Engineer: The target is a bacterial DUF1499 domain-containing protein.

Target sequence: MYIGNSKVPDHLGVVDGRLAPLPDSPNAVSSQTDNPEKRVEPLPILGDKVNSMEKIKQAILAYGGSTIVNEREEYIHVVFSTPRMKYKDDVEFYIDEANQVIHIRSASRVGHSDLGLNRKRYEELKGLYMQ

Starting antibody Fv, numbered sequentially along each chain: VH: QVQLLESGGGLVQPGGSLRLSCAASGFTFSEYDMSWVRQAPGKGLEWVSGIEGDDGNTYYADSVKGRFTISRDNSKNTLYLQMNSLRAEDTAVYYCAREDTDLGSPGALLYWGQGTLVTVSS VL: QSVLTQPPSASGTPGQRVTISCSGSSSNMGLDLVSWYQQLPGTAPKLLIYKASERPSGVPDRFSGSKSGTSASLAISGLQSEDEADYYCSALDIDTWVDVFGGGTKLTVL

Computed backbone of the complex, before any changes:
């Protein structure tokens, strides 16, 4: 097991409308990064903030393998554990009502190649969210 | 010293059931992920199923999904494979193997049992 | 058909170096979670290589592994008659989270 896999990063959350900057690892993605190789599209708000948060939670539950760590009206932090490898990935959603989007940050706690798992998981969560 | 001893193999008709056991000793069983691997006569190795030591999550090859159930009893240091709806193509030697988390390599099987033969024939 | 592709056979003479290839897809061979096993006739497999290139204790350093992209290789240097066996590669598929094996390579020492 890699050192730091069980330690919750201390810089997560929303500050001035932004999720944390991405780590240097090759496997992180964000809707708010300037790095095009790590950039993903944000989600649209569906209906309103309350409905959007409920649909995010339904998508998280349907995907499985996760634990909700923090939840607020406009923010949710979920930890996914990678099957078999048991790495922890922190996934955050921030509902930005002013700009009518939902921002996402998905990053592994330890640096390793994951063959784009953070991106693949987000694409699947997006599909579940849009259903 | 690590030992894995399979039992429960035998002759069974198609559609029948068998339960394989693997008795483990020489290590703290509950700390290790375990797998079943099979080998049909004259053929190669096929991974069948795995079970995690900590979370108890289970995994199955598509060829057995829905028919086989892996389980473990940590109080008895025993791994099981319940095999239902058996088919001729399930005929194989079944090995119990320990995934070695000390190597930091998921899927690396450092210790193997001697195997138990399952024959599915009318 | 096995998920990982190996040549069905390989051969060499004592003292030579032989290699056995193993190829797959990005989902099963993109990470360095590749293992190699030796199976002598009538015995259970023995782990030779894990994490594409690491040897467990007790495996001689004349066995080595490497990986490039979706292809891995087992090399056996200083070939000996007791190396005559079947050799299997395996990997963890990160789309399905199951292990997969190659079809095996029968090594003959001439």

Analyst: Every structure and binding outcome here is computed rather than measured.

Engineer: The first candidate combines VL S26R, S27N, G30A and L92H. How does it fare?

Analyst: It is predicted to destabilize the complex severely. In the starting design, VL L92 in CDR-L3 rests against target R84. In CDR-L1, S26 and G30 graze target L115, while S27 has no lasting contact. The candidate cannot be placed reliably on the target, so its new contacts are unknown and no single edit takes the blame.

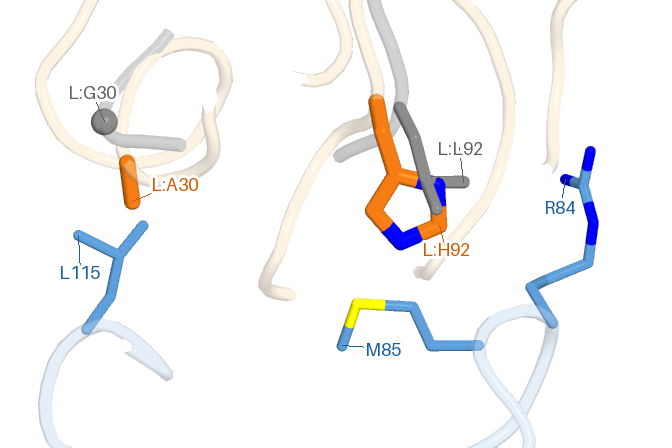
VL L92H and G30A overlaid on the earlier pose, with old side chains gray, new ones orange, and target R84, M85 and L115 blue. Throughout, dashed lines are the polar contacts of just the one model drawn; the text counts only contacts that most of the models share.

Engineer: What about VH E52G and P106F with VL G30F and L92I?

Analyst: That set is predicted to be damaging, and its binding geometry is uncertain. VH E52 in CDR-H2 normally hydrogen-bonds to the backbone of target R84 and lies against K86, and glycine has no side chain for either job. VH P106 nestles against target R84 and M85, where phenylalanine might not fit, but the four effects cannot be separated.

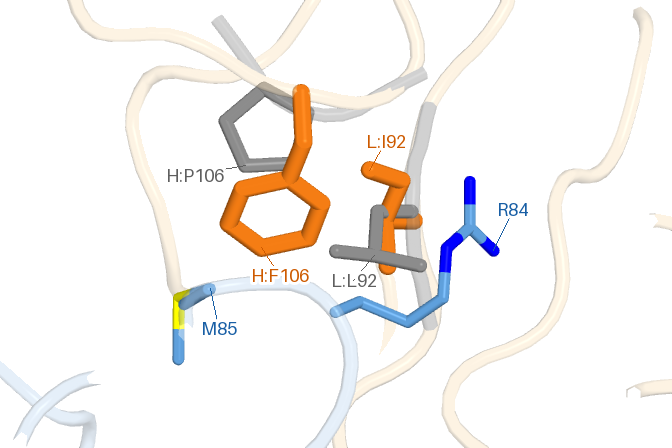
VH P106F and VL L92I overlaid on the earlier pose, beside target R84 and M85.

Engineer: And VL D99G alone?

Analyst: The edit is predicted to destabilize the complex. This CDR-L3 aspartate forms a salt bridge with target R84. No dependable pose emerges with glycine, but losing that charge pair is a likely cause, perhaps along with a looser loop.

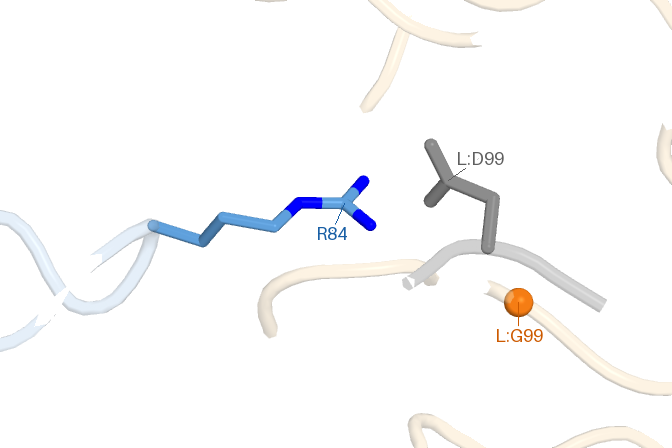
VL D99G with target R84.

Engineer: What happens with VL G30F, L31F, W97R and D99E?

Analyst: Together they are predicted to be very damaging. VL L31 ordinarily covers target M85 and S113 through L115. VL W97 lies along target T82 through M85 and makes a backbone hydrogen bond to R84. Arginine there would trade a broad aromatic surface for a positive charge near target R84. That is only a possible explanation, since the pose is unresolved and three other residues change.

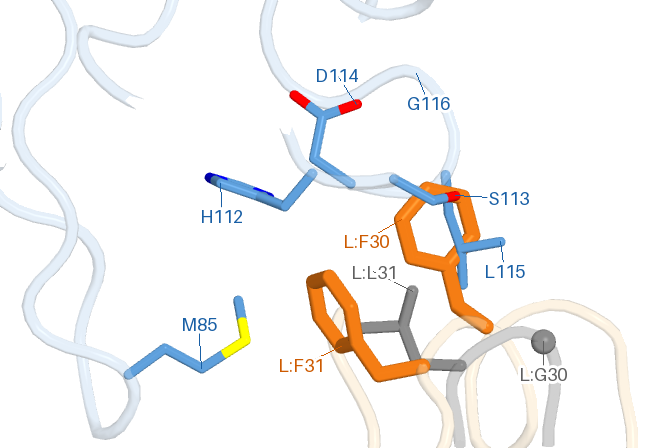
VL L31F and G30F overlaid on the earlier pose, near target M85 and H112 through G116.

Engineer: How does VL L33K compare with the incumbent?

Analyst: It is predicted to be tolerated, with no real gain. The CDR-L1 leucine sits against target M85, whereas lysine only brushes M85 and Y87. VH D54 also loses its packing on target K86, and VL L31 on target D114. Those contacts appear dispensable, but the starting design remains the incumbent.

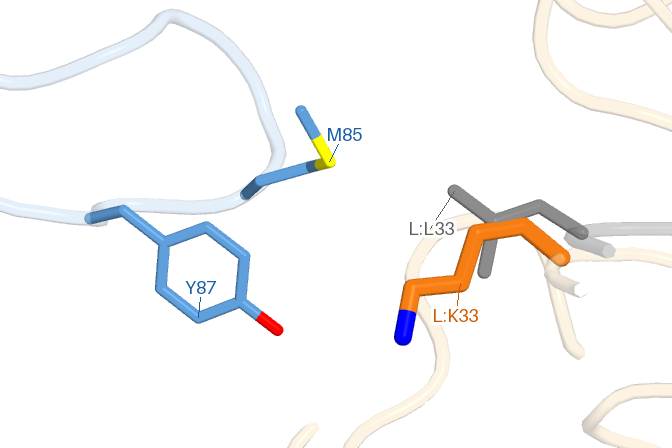
VL L33K with target M85 and Y87.

Engineer: What does VH P106H do in CDR-H3?

Analyst: Predicted stability is essentially unchanged. Histidine keeps proline's contact with target M85 but gives up R84. Around target K86, VH D55 gains a salt bridge as VH D33 loses one, and VH E52 and D54 stop packing there. The lysine seems able to swap acidic partners. The edit is not kept.

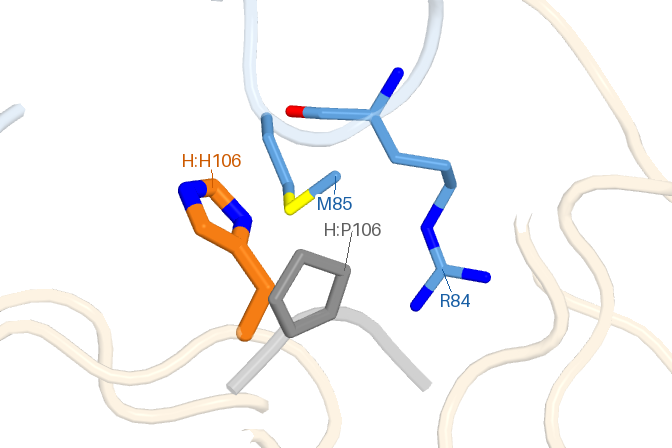
VH P106H with target R84 and M85.

Engineer: And VL S27N by itself?

Analyst: This one is predicted to be tolerated, without improving on the incumbent. Neither small polar residue engages the target steadily, so S27N alone is unlikely to explain the first candidate's result.

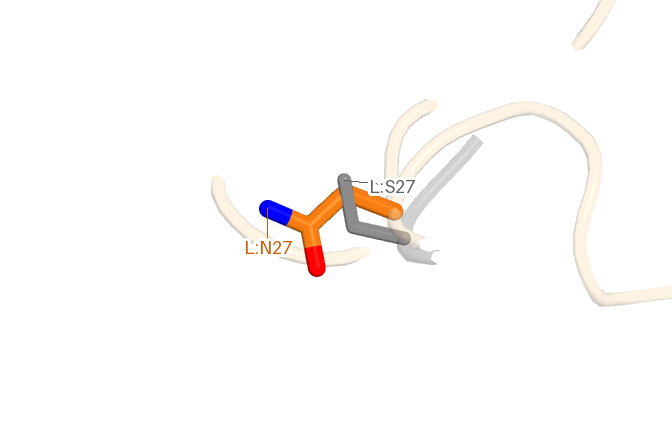
VL S27N, with no target residue close enough to draw.

Engineer: Next is VH D54E with VL S26G, L33Y and L92N.

Analyst: The combination is predicted to destabilize the complex. It lengthens the VH D54 side chain that pairs with target K86, and puts polar groups where VL L33 and L92 meet target M85 and R84. Losing nonpolar contact at VL 92 could matter, but without a trustworthy pose the cause stays open.

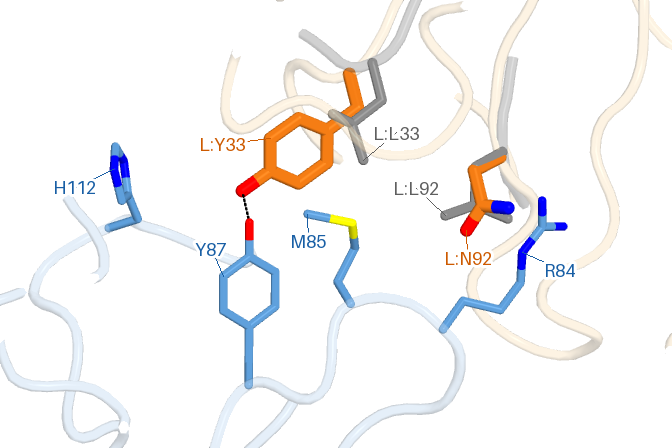
VL L92N and L33Y with target R84, M85, Y87 and H112.

Engineer: What about VL D99E alone, which keeps the charge?

Analyst: It is predicted to be damaging. As with glycine, the pose becomes uncertain. Glutamate is one methylene longer, so I infer that the salt bridge to target R84 depends on aspartate's reach as well as its charge. This edit may also have contributed to the fourth candidate's result.

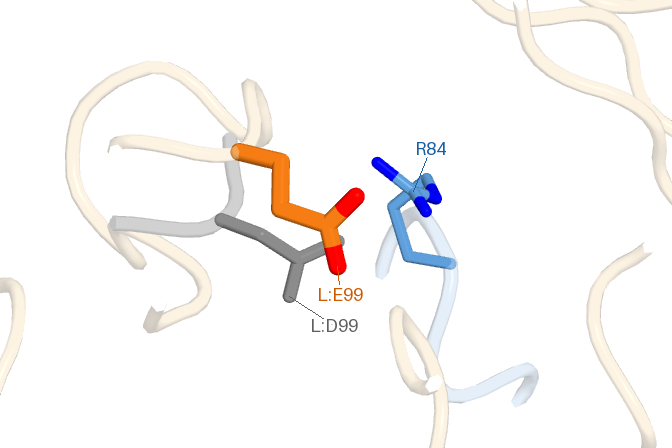
VL D99E with target R84.

Engineer: How does VH D55N fare?

Analyst: It is predicted to stabilize the complex and becomes the incumbent. Neither residue at this CDR-H2 position holds a steady target contact, and the only change is that VH E52 stops packing on target K86. The contacts do not explain the gain, though removing a charge might ease repulsion within this acidic loop.

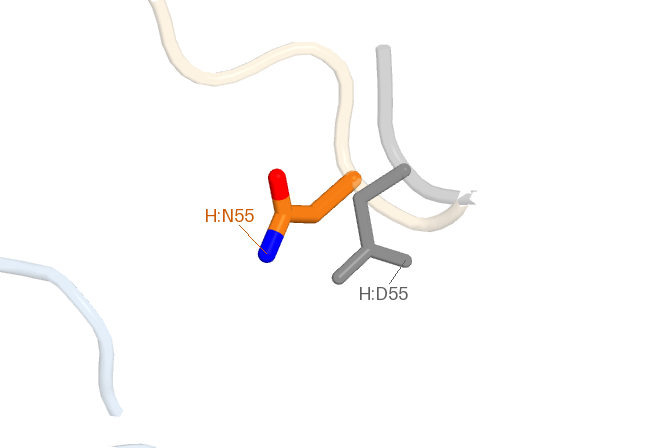
VH D55N, with no target residue within drawing range.

Engineer: On that background, what about VL S26N, L31W, L33F and L92I?

Analyst: The set is predicted to be advantageous, and all four edits carry forward. At VL 31, leucine touches target M85 and L115. Tryptophan keeps both, adds Y87, H112 and D114, and hydrogen-bonds to the S113 backbone, which its ring NH allows. VL F33 extends from target M85 to Y87, VL I92 adds target M85 to R84, and VL N26, like the serine, only skims target L115.

Meanwhile, VH D33 loses its salt bridge to target K86, VH D54 its packing there, and VL W97 its contact with target L117. Fuller coverage of the nonpolar M85 and Y87 side chains plausibly outweighs these losses, but no edit is isolated. VL L92I also appears in the second candidate, which goes the other way.

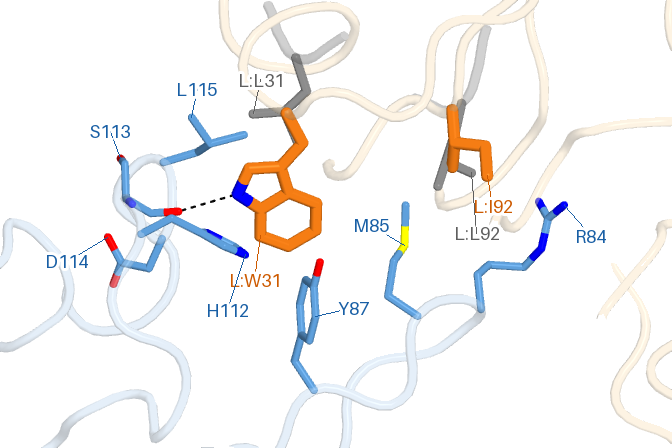
VL L31W and L92I with target R84, M85, Y87 and H112 through L115.

Engineer: Does VH E31D change anything?

Analyst: It is predicted to be tolerated, about level with the incumbent, and is left behind. Neither acid at this CDR-H1 position makes a persistent target contact. VL W97 regains target L117 with no evident benefit.

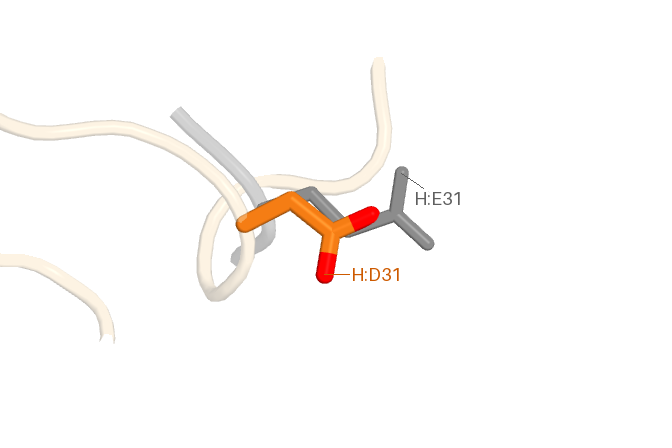
VH E31D, with no target residue near enough to show.

Engineer: And VH D33T, in the same loop?

Analyst: Threonine is predicted to stabilize the complex and joins the incumbent. By now the aspartate has no steady target partner, and threonine finds none either, so contacts offer no explanation. Shedding an unpaired charge may help, but that need not hold in the starting design, where VH D33 pairs with target K86.

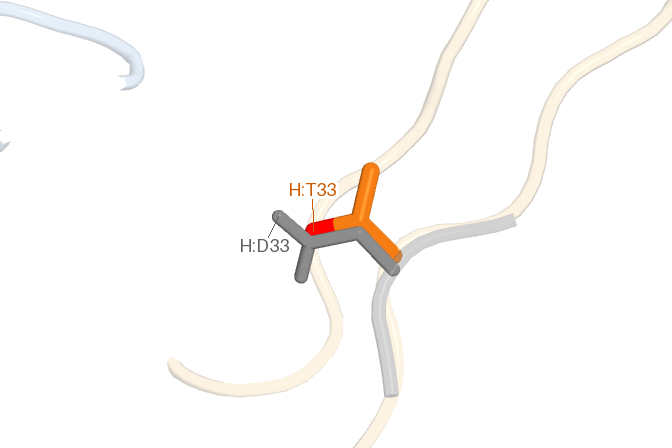
VH D33T, with no target residue close enough to appear.

Engineer: What is the effect of VL D32S?

Analyst: It is predicted to destabilize the complex sharply, so the aspartate stays. Neither residue binds the target steadily, yet VL W31 loses target H112, VL F33 loses target Y87, and VL I92 loses target R84. VL D32 lies between the two CDR-L1 aromatics and may hold the loop in the shape that presents them.

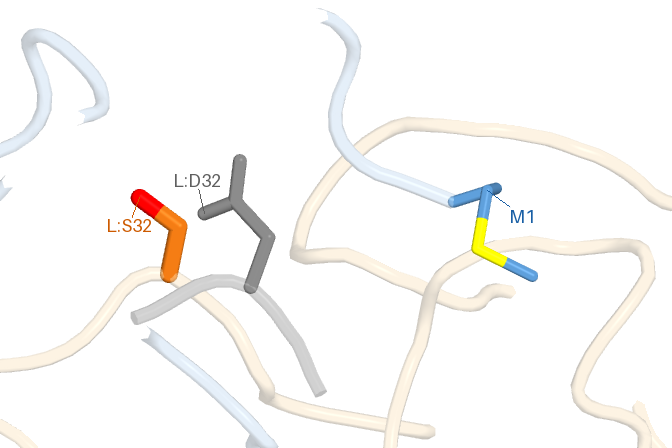
VL D32S with target M1.

Engineer: And VL V98A?

Analyst: The smaller side chain is predicted to be tolerated, with no advantage. Valine and alanine both make only glancing contact with target R84, so this CDR-L3 position seems to contribute little. The incumbent stands.

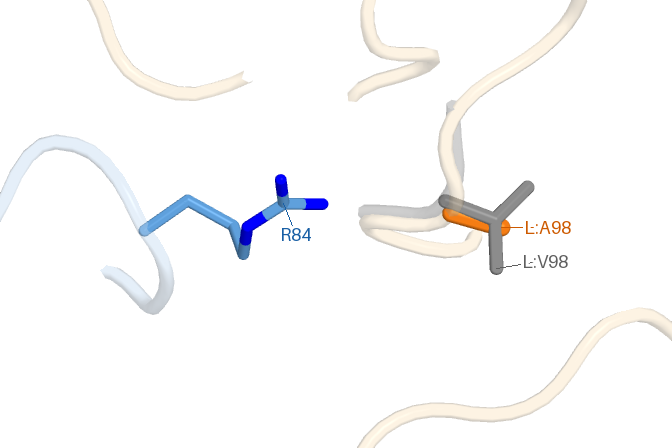
VL V98A with target R84.

Engineer: Which design is best overall?

Analyst: The one carrying VH D33T and D55N with VL S26N, L31W, L33F and L92I. It is predicted to stabilize the complex greatly relative to the start, and its interface is modelled with confidence.

Final sequence: VH: QVQLLESGGGLVQPGGSLRLSCAASGFTFSEYTMSWVRQAPGKGLEWVSGIEGDNGNTYYADSVKGRFTISRDNSKNTLYLQMNSLRAEDTAVYYCAREDTDLGSPGALLYWGQGTLVTVSS VL: QSVLTQPPSASGTPGQRVTISCSGSNSNMGWDFVSWYQQLPGTAPKLLIYKASERPSGVPDRFSGSKSGTSASLAISGLQSEDEADYYCSAIDIDTWVDVFGGGTKLTVL

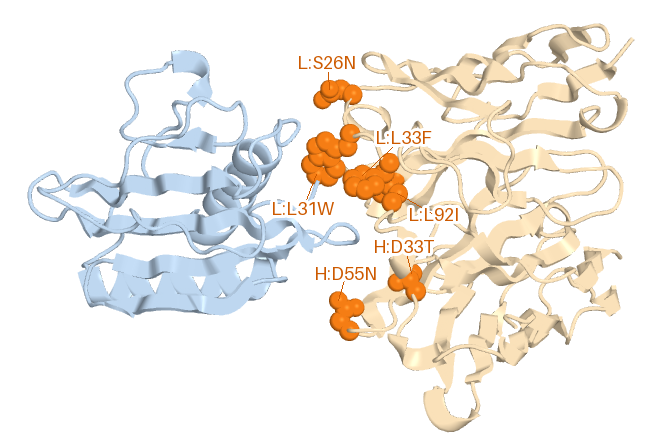
The whole final complex, with the target pale blue, the binder pale orange, and side chains that differ from the start as orange spheres.

Engineer: What does this target want from a binder?

Analyst: The predictions favor an interface centered on target R84 and M85. R84 takes salt bridges from VH E99 and VL D99, hydrogen bonds from VH E52 and VL W97, and packing from VH Y59, VH P106 and VL I92. Around target M85, Y87 and the H112 to L115 loop, they favor aromatic and aliphatic side chains, with VL W31, F33 and I92 supported as a group. VL I94 covers target L115, while VL D95 pairs with target K120 and VH E52 with target K86.

The predictions argue against removing or lengthening the VL D99 side chain, and against serine in place of VL D32, although that aspartate has no steady target contact. At VH 33 and 55, they favor neutral polar residues over acids that lack a partner.